# Designing a minibinder against a DUF3788 protein

How can a small protein hold a surface that mixes oily side chains with lysines, arginines and exposed backbone? Nonpolar groups favor burial, while charges and backbone amides need partners to replace the water they lose. This is the problem posed by our target, a DUF3788 domain-containing protein from Eubacteriales.

Target sequence: MDWQDMFFQDNKPTPEQIKAFINSPLWDNLNNALTSTYDVEPKLEYSKCSMQRGWNVKYKKRGKSLCTLYPQEGSFKALVIVNESNRVEVDLFINTCCDYIKQIYSEIDFFKGSKWLMIQIDNTSVLNDTLELIKFRA

Starting binder, 90 residues: RYEAFRLGYKQMRKAFKRLGLSDAVFARVSKIFDEILEKYGDDTDLFLEIEELPGDKFNIVVEGEFLDEETNEDKEVEREFIVRKNEDLQ

Backbone model:
């Protein structure tokens, strides 16, 4: 059952329900890393967007998105913004990343000074690379 | 699986074509992005949401998120409009 079919806009999920649906230790790993590193709390938001409908988990610090998290059955995606102003540093960092991160980064071009990376968090290597990308937002 | 949030220029063009959103709608979104950046700063976080409505319509929501330096509070601005599938704006 899809996430959007379980939790409509008037039926906000609890943290326990989100964790159970995702059913991955990477969820706790990422959330704990973000809250401890940046001293921030996640915010649940509902999106009516037909491409990403449903409740998502957003982390922000000082007006900037750190990431937006989209629950999936057995996994989740992280949306991370890369500003063109950081391109030189991020280009160098990407060279050290796993092939999946390299591929996503190379496939997306900049538009209006940024690019949006939608990253499937399926393993620790991808998680660690994603956490490093988030550091450029802080 | 959606590609709307893997957006560079080419990816956004593909998404608009797949949804039946015209070049005029894309140009309007692009202009709103430019207006938000000009007003709130080049580092403003930009977001695009597209909601399908009954009657072959879409609600387009363009959002900017930034820090209000006067209040030191997180702020967001939204611009939204409705278009019909495969319809040019007047």
């Amino acid at each position: 059952m899809d996430w959007q079919d379980m939790f409509f806009q008037d039926n906000k999920p609890t943290p326990e329900q989100i964790k159970a649906f995702i059913n991955s230790p990477l969820w706790d790993n990422l959330n704990n890393a973000l809250t401890s590193t940046y001293d921030v709390e996640p915010k649940l938001e509902y999106s009516k967007c037909s491409m990403q409908r449903g409740w998502n988990v957003k982390y922000k610090k000082r007006g900037k998105s750190l990431c937006t998290l989209y629950p999936q059955e057995g996994s989740f995606k992280a949306l991370v913004i890369v500003n063109e102003s950081n391109r030189v540093e991020v280009d160098l960092f990407i060279n050290t990343c796993c092939d999946y991160i390299k591929q996503i980064y190379s496939e997306i071009d900049f538009f209006k000074g940024s690019k949006w990376l939608m990253i499937q968090i399926d393993n620790t290597s991808v998680l660690n690379d994603t956490l490093e990308l988030i550091k450029f937002r802080a | 699986r959606y590609e709307a949030f893997r957006l560079g220029y080419k990816q956004m063009r593909k998404a608009f074509k797949r949804l039946g959103l015209s070049d005029a709608v894309f140009a309007r979104v692009s202009k709103i992005f430019d207006e938000i950046l000009e007003k709130y700063g080049d580092d403003t976080d930009l977001f695009l949401e597209i909601e399908e409505l009954p009657g072959d319509k879409f609600n387009i929501v363009v959002e900017g998120e930034f820090l209000d330096e006067e209040t030191n509070e997180d702020k967001e601005v939204e611009r939204e409009f409705i278009v019909r599938k495969n319809e040019d704006l007047q």

All structures and outcomes here are model predictions, so experiments might show something different.

The binder's opening loop and helices face the target's stretch from E107 to W116, while its strands meet the regions around S50 and K64. Each design is compared with the baseline, the best design so far.

## Y9E+M12T+S30A

Upon Y9E+M12T+S30A, the complex is predicted to form more readily. In the binder's first helix, E9 keeps tyrosine's backbone hydrogen bond to target D109 and its contact with F111, despite bringing like charges together. T12 still touches F111 but no longer reaches W116, and A30, in the second helix, gives up a hydrogen bond to K112. Binder L7 gains contact with I108, though these changes do not clearly explain the improvement. All three substitutions enter the baseline.

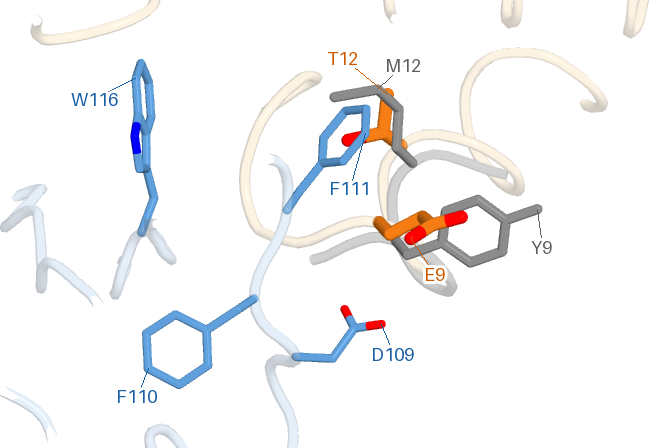
Y9E and M12T near target D109, F111 and W116, with old side chains gray, new ones orange and target residues blue. These views use one predicted model apiece and draw its polar contacts as dashes; the text follows the consensus of the predictions, so the two can differ.

## L7A+E9K

Think of L7A+E9K as neutral for predicted binding. In the opening loop, A7 loses side-chain contact with target W116 but keeps the backbone hydrogen bond to it. K9 removes the like-charge pairing with D109 and also keeps its backbone bond. Both positions may rely more on main chain than on side chain. The baseline stays.

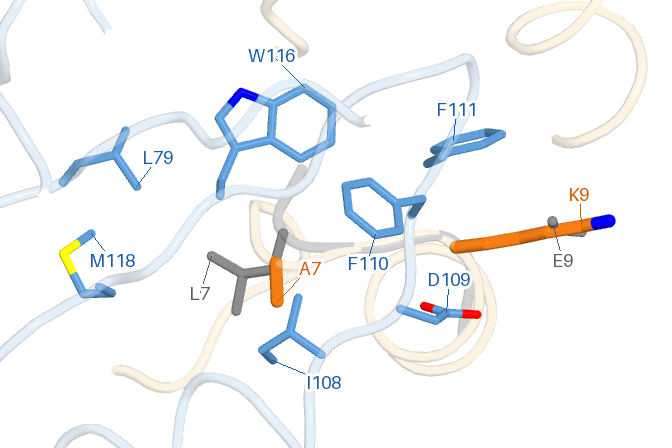
L7A and E9K near target I108, D109, F111 and W116.

## E9D+D45Q+F47L

Here is the deal with E9D+D45Q+F47L: it is predicted to bind far worse, and no reliable complex emerges. In the baseline's first strand, D45 forms a salt bridge with target R137, while F47 lies against K58 and W116. Glutamine lacks the charge and leucine the ring. Either could matter, as could the shorter acid at position 9.

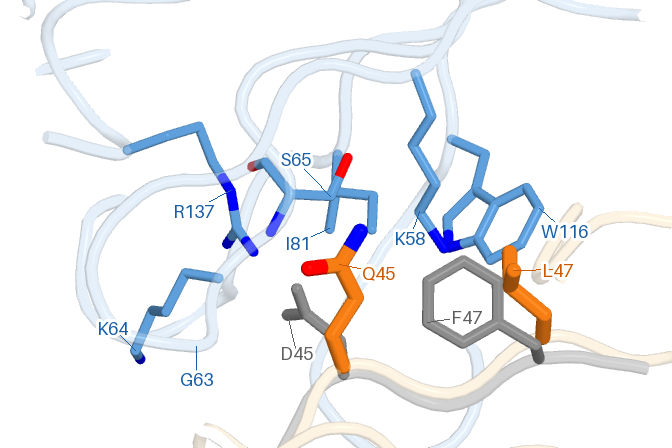
D45Q and F47L overlaid on the baseline pose, near target K58, S65, W116 and R137.

## R6Q+L46N+F66L

Under R6Q+L46N+F66L, predicted affinity goes down. Binder R6 hydrogen-bonds to target S114 and the F111 backbone, whereas the shorter Q6 only rests against W116. Strand positions 46 and 66 scarcely reach the target before or after, so any cost there may come through the binder's own fold.

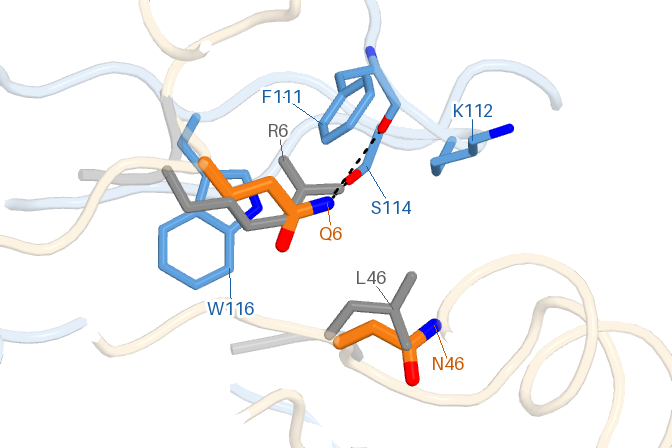
R6Q and L46N near target F111, K112, S114 and W116.

## R1G+L7G+Q11S

Upon R1G+L7G+Q11S, the modelled complex forms about as readily. Position 1 has no lasting target contact either way. G7 loses its side-chain contacts yet preserves the backbone bond to target W116. S11 gives up glutamine's hydrogen bond to the E107 backbone, which therefore appears dispensable here. The baseline is unchanged.

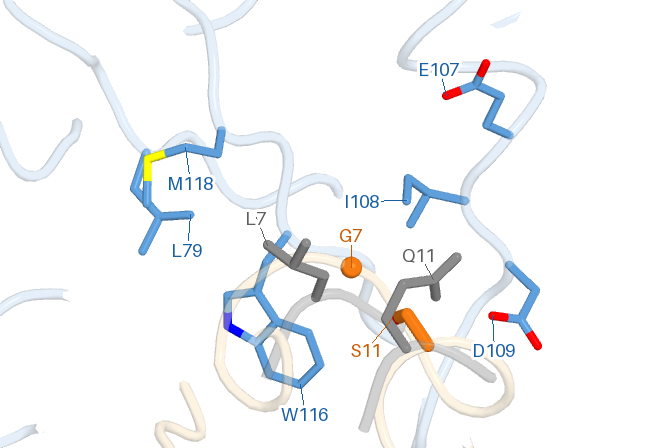
L7G and Q11S near target E107, I108, D109 and W116.

## F33K+D43E

Think of F33K+D43E as a major downgrade to predicted binding, with no dependable placement on the target. F33, in the binder's second helix, normally lies against target F111 and K112, so lysine would replace an aromatic contact with a charge beside another lysine. That seems the likelier cause, though lengthening loop residue D43 could disturb its salt bridge with K64.

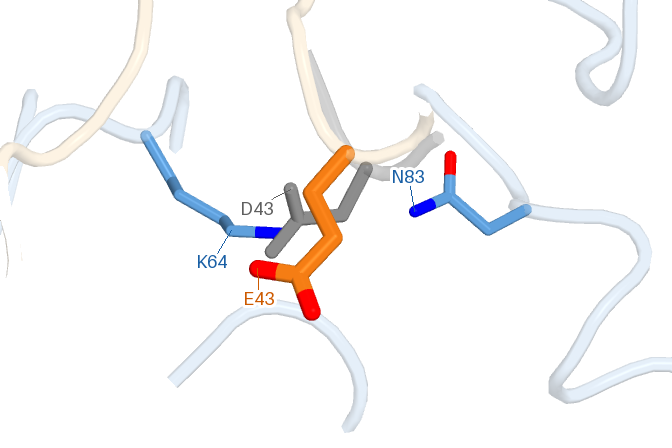
D43E overlaid on the baseline pose, near target K64 and N83.

## Q11L+F47Y

With Q11L+F47Y, the binder is expected to bind worse. Y47 keeps the ring's contacts and adds a hydrogen bond to target K58. However, L11 cannot bond to the E107 backbone, and binder L7 loses its backbone bond to W116. Since serine was tolerated at 11, the disturbed loop may matter more than the missing glutamine.

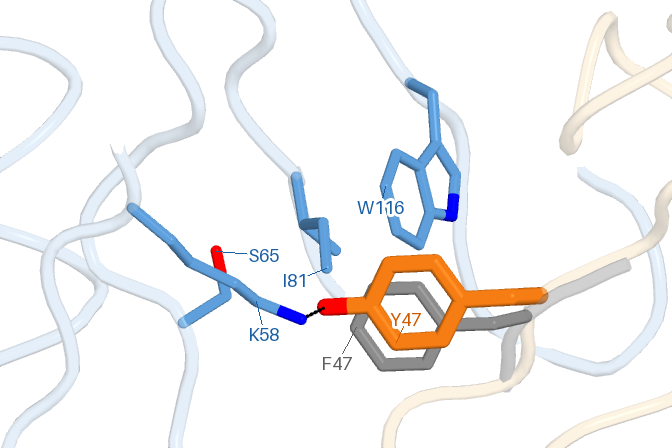
F47Y near target K58, S65, I81 and W116.

## R6F+I50V

Under R6F+I50V, predicted affinity goes up. F6 abandons arginine's hydrogen bonds and settles against target Q52. Nearby, binder L7 gains M118, A30 meets F111 and L46 makes a backbone bond to W116, although F47 leaves K58 and W116. V50, in the first strand, preserves backbone pairing with target S50. Better nonpolar packing around the loop is a plausible explanation, but neither substitution is tested alone. Both join the baseline.

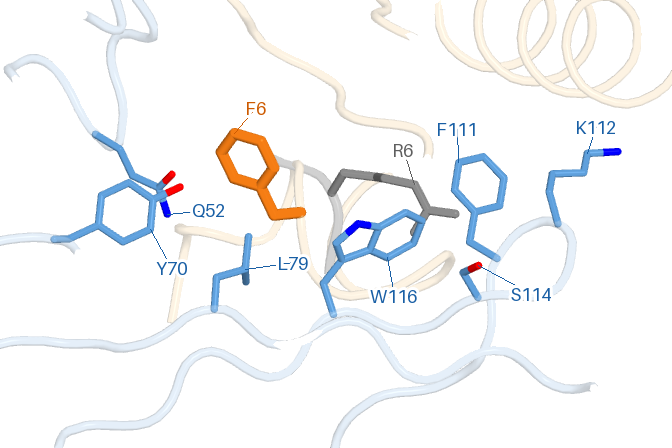
R6F near target Q52, F111, S114 and W116.

## F6E+E52N

Upon F6E+E52N, the complex is predicted to form less readily. E6 moves from target Q52 to I108, an oily partner poorly suited to a carboxylate, and binder L7 loses I108 and M118. N52, in the first strand, makes closer contact with target S50, so the loop is the likelier source of the loss.

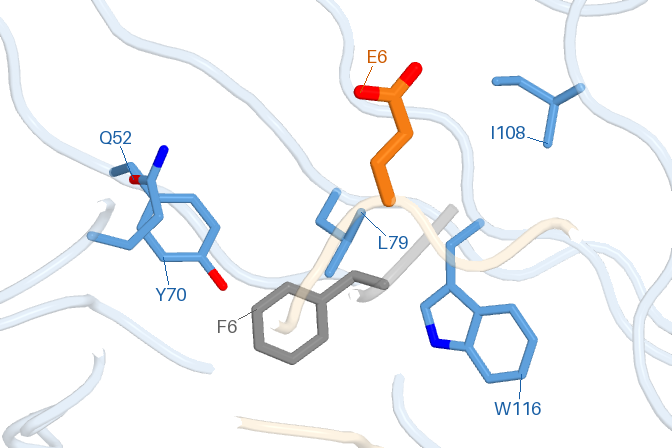
F6E near target Q52, I108 and W116.

## E52I+D88K

Think of E52I+D88K as making little difference to predicted binding. Where glutamate only grazed target S50, I52 rests against it and adds a backbone hydrogen bond. Position 88, in the binder's tail, makes no steady contact with either charge. Extra contact need not mean extra affinity, and the baseline stands.

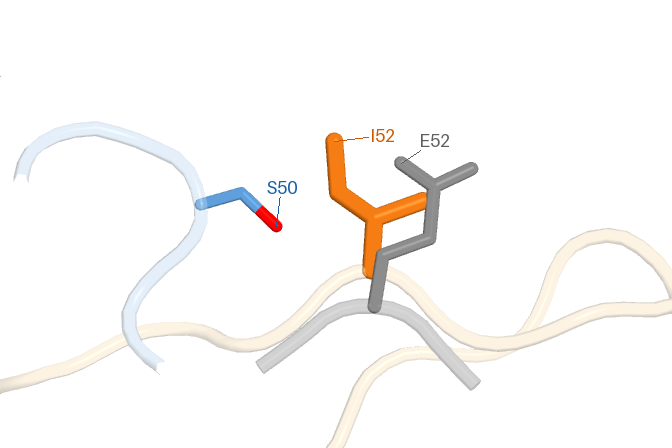
E52I beside target S50.

## G8N+F47K+L67Y

For G8N+F47K+L67Y, the prediction is much worse binding, in a shifted pose. N8 adds a side chain against target I108, while neighboring binder L7 loses I108 and its backbone bond to W116. K47 gives up the ring's contact with I81, and Y67 stays against R62 as leucine did. Loop crowding and a charge replacing nonpolar packing are both plausible causes.

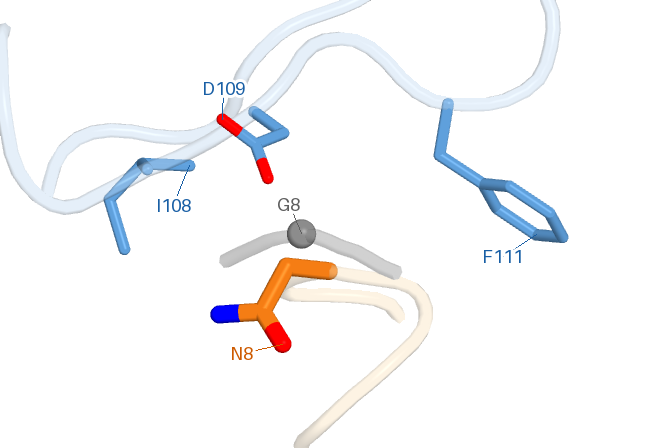
G8N near target I108, D109 and F111.

## D45P+E65L+D74N

Under D45P+E65L+D74N, predicted affinity falls steeply, and the model finds no convincing complex. The binder loses an acid from each strand: D45 paired with target R137, E65 paired with K58 and K60, and D74 bonded to the G63 backbone. This probably spoils the charge match to a basic surface, and proline may also distort the first strand.

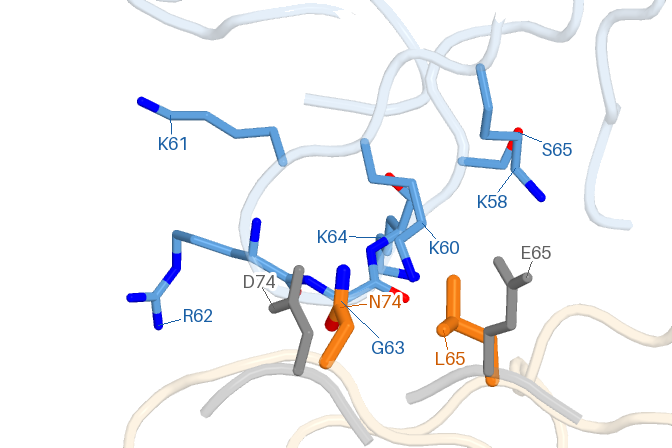
D74N and E65L overlaid on the baseline pose, near target K58, K60 and G63.

## F26L+D74R

Upon F26L+D74R, the modelled complex forms far less readily. L26, in the second helix, still touches target F111. R74 loses aspartate's bond to the G63 backbone and lies along R62 and K64, bringing positive charges together. Binder D43 loses its salt bridge with K64, and D45 loses S65 and I81. Repulsion may be disrupting this whole region, though the smaller L26 could contribute.

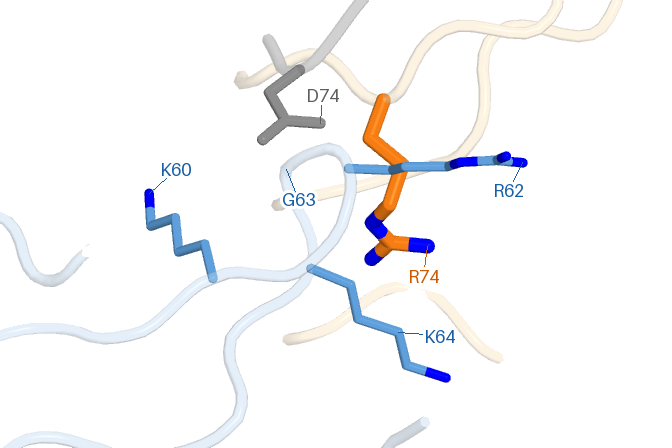
D74R near target K60, R62, G63 and K64.

## E3D+F6L+Q11F

Think of E3D+F6L+Q11F as a large downgrade to computed binding. Position 3 only brushes target M51 with either acid. L6 loses Q52, and F11 trades E107 and I108 for F111. Binder L7 again loses I108 and its backbone bond to W116, suggesting that the loop is displaced.

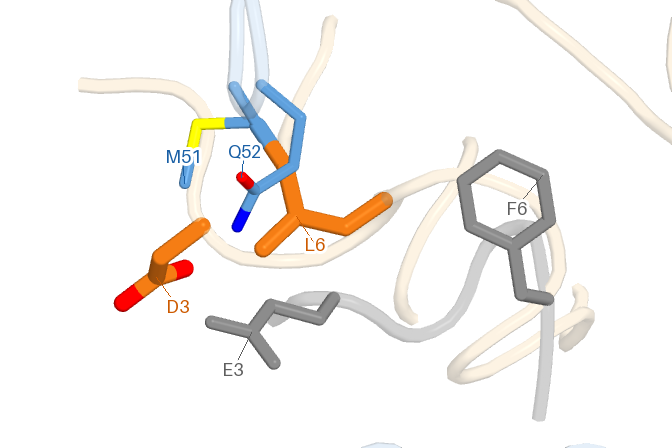
E3D and F6L near target M51 and Q52, with the old binder overlaid on the new pose.

## L7F+Q11K+D74W

The L7F+Q11K+D74W variant is predicted to bind far worse, and its pose moves. F7 keeps only target M118, losing I108 and W116. K11 loses the E107 bond, and binder E9 and K10 lose their backbone bonds to D109. W74 spreads over R62 through K64 and bonds to the R62 backbone, but loses the G63 bond. The added bulk may prevent the original backbone alignment.

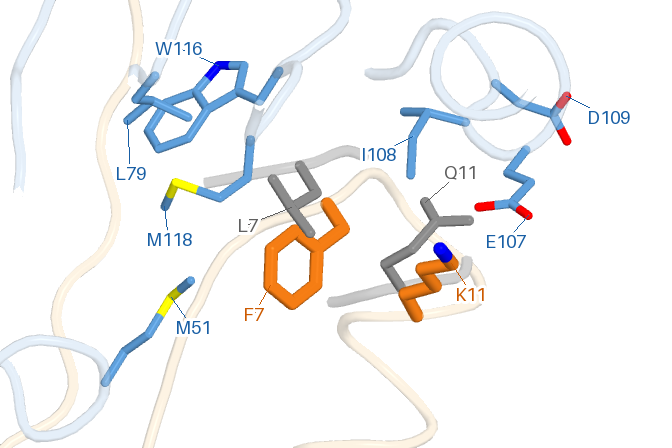
L7F and Q11K near target E107, I108, W116 and M118.

## L7A+A30S

Under L7A+A30S, predicted affinity holds steady. A7 sheds side-chain contact with target W116 and M118 but again keeps the backbone bond. S30 exchanges contact with F111 for its original hydrogen bond to K112. Either small residue seems acceptable at 30, and the baseline is retained.

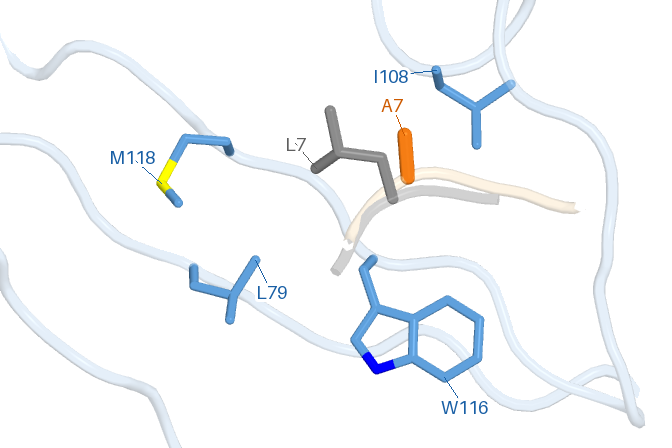
L7A near target I108, W116 and M118.

## D45L+E76N

Upon D45L+E76N, the complex is predicted to form much less readily, with the binder repositioned. L45 still touches target I81 but can neither pair with R137 nor bond to the S65 backbone. N76, in the third strand, loses the salt bridge with K60. Although it also removes a like-charge approach to target E45, that relief apparently cannot offset the lost partners.

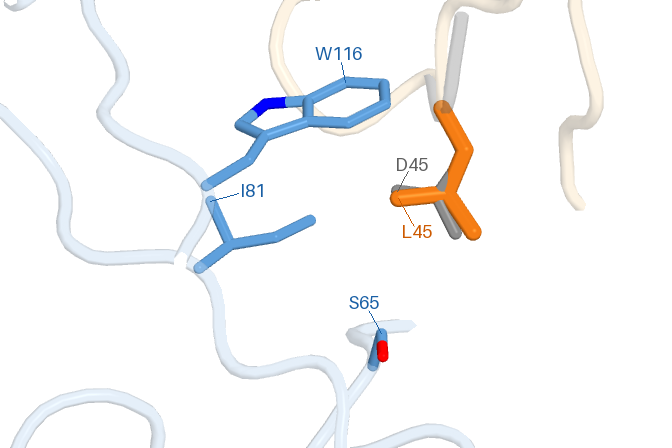
D45L near target S65, I81 and W116, with the old binder overlaid on the new pose.

## F47W+E49D

Think of F47W+E49D as roughly neutral for predicted binding. The larger W47 extends contact from target I81 to S65 and L79. The shorter D49 keeps C49 but loses a hydrogen bond to S47, and binder E65 loses its salt bridge with K58. Gains and losses may cancel, and the baseline remains.

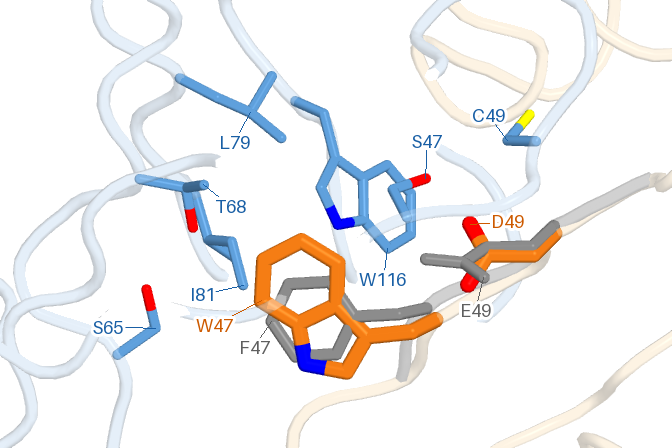
F47W and E49D near target S47, C49, S65, L79 and I81.

## What this target wants

The best design carries R6F+Y9E+M12T+S30A+I50V. It is predicted to bind far better than the starting binder, with a confidently modelled interface.

Final sequence: RYEAFFLGEKQTRKAFKRLGLSDAVFARVAKIFDEILEKYGDDTDLFLEVEELPGDKFNIVVEGEFLDEETNEDKEVEREFIVRKNEDLQ

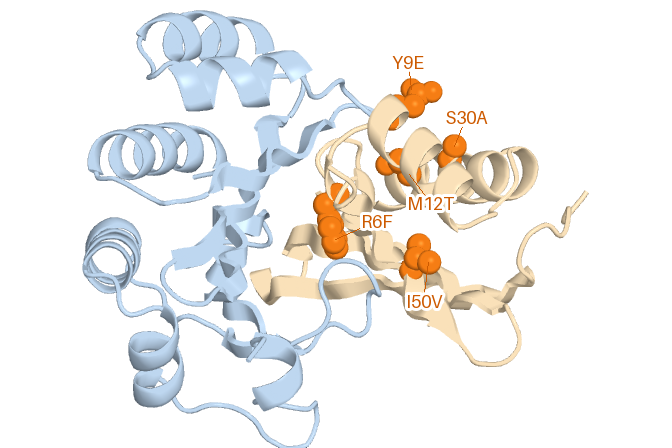
The whole final complex, with the target pale blue, the binder pale orange and side chains that differ from the start as orange spheres.

The predictions favor an acidic face toward the target's basic residues: binder D43 with K64, D45 with R137, E65 with K58 and K60, E76 with K60, and D74 at the G63 backbone. Every design replacing D45 or D74 fares far worse, although each also carries other substitutions.

They also favor keeping aromatic F26 and F33 against target F111, with binder D34 pairing with K112. Phenylalanine is the best-supported choice at binder position 6, and position 47 accommodates phenylalanine or tryptophan against target I81.

Finally, they favor preserving the backbone bonds from binder 7 to W116, 9 and 10 to D109, and 50 to S50. Leucine or something smaller suits position 7, glycine suits 8, and glutamine or serine suits 11. The changes to avoid are added bulk at those three positions, loss of the strand acids, and positive charge at 33, 47 or 74.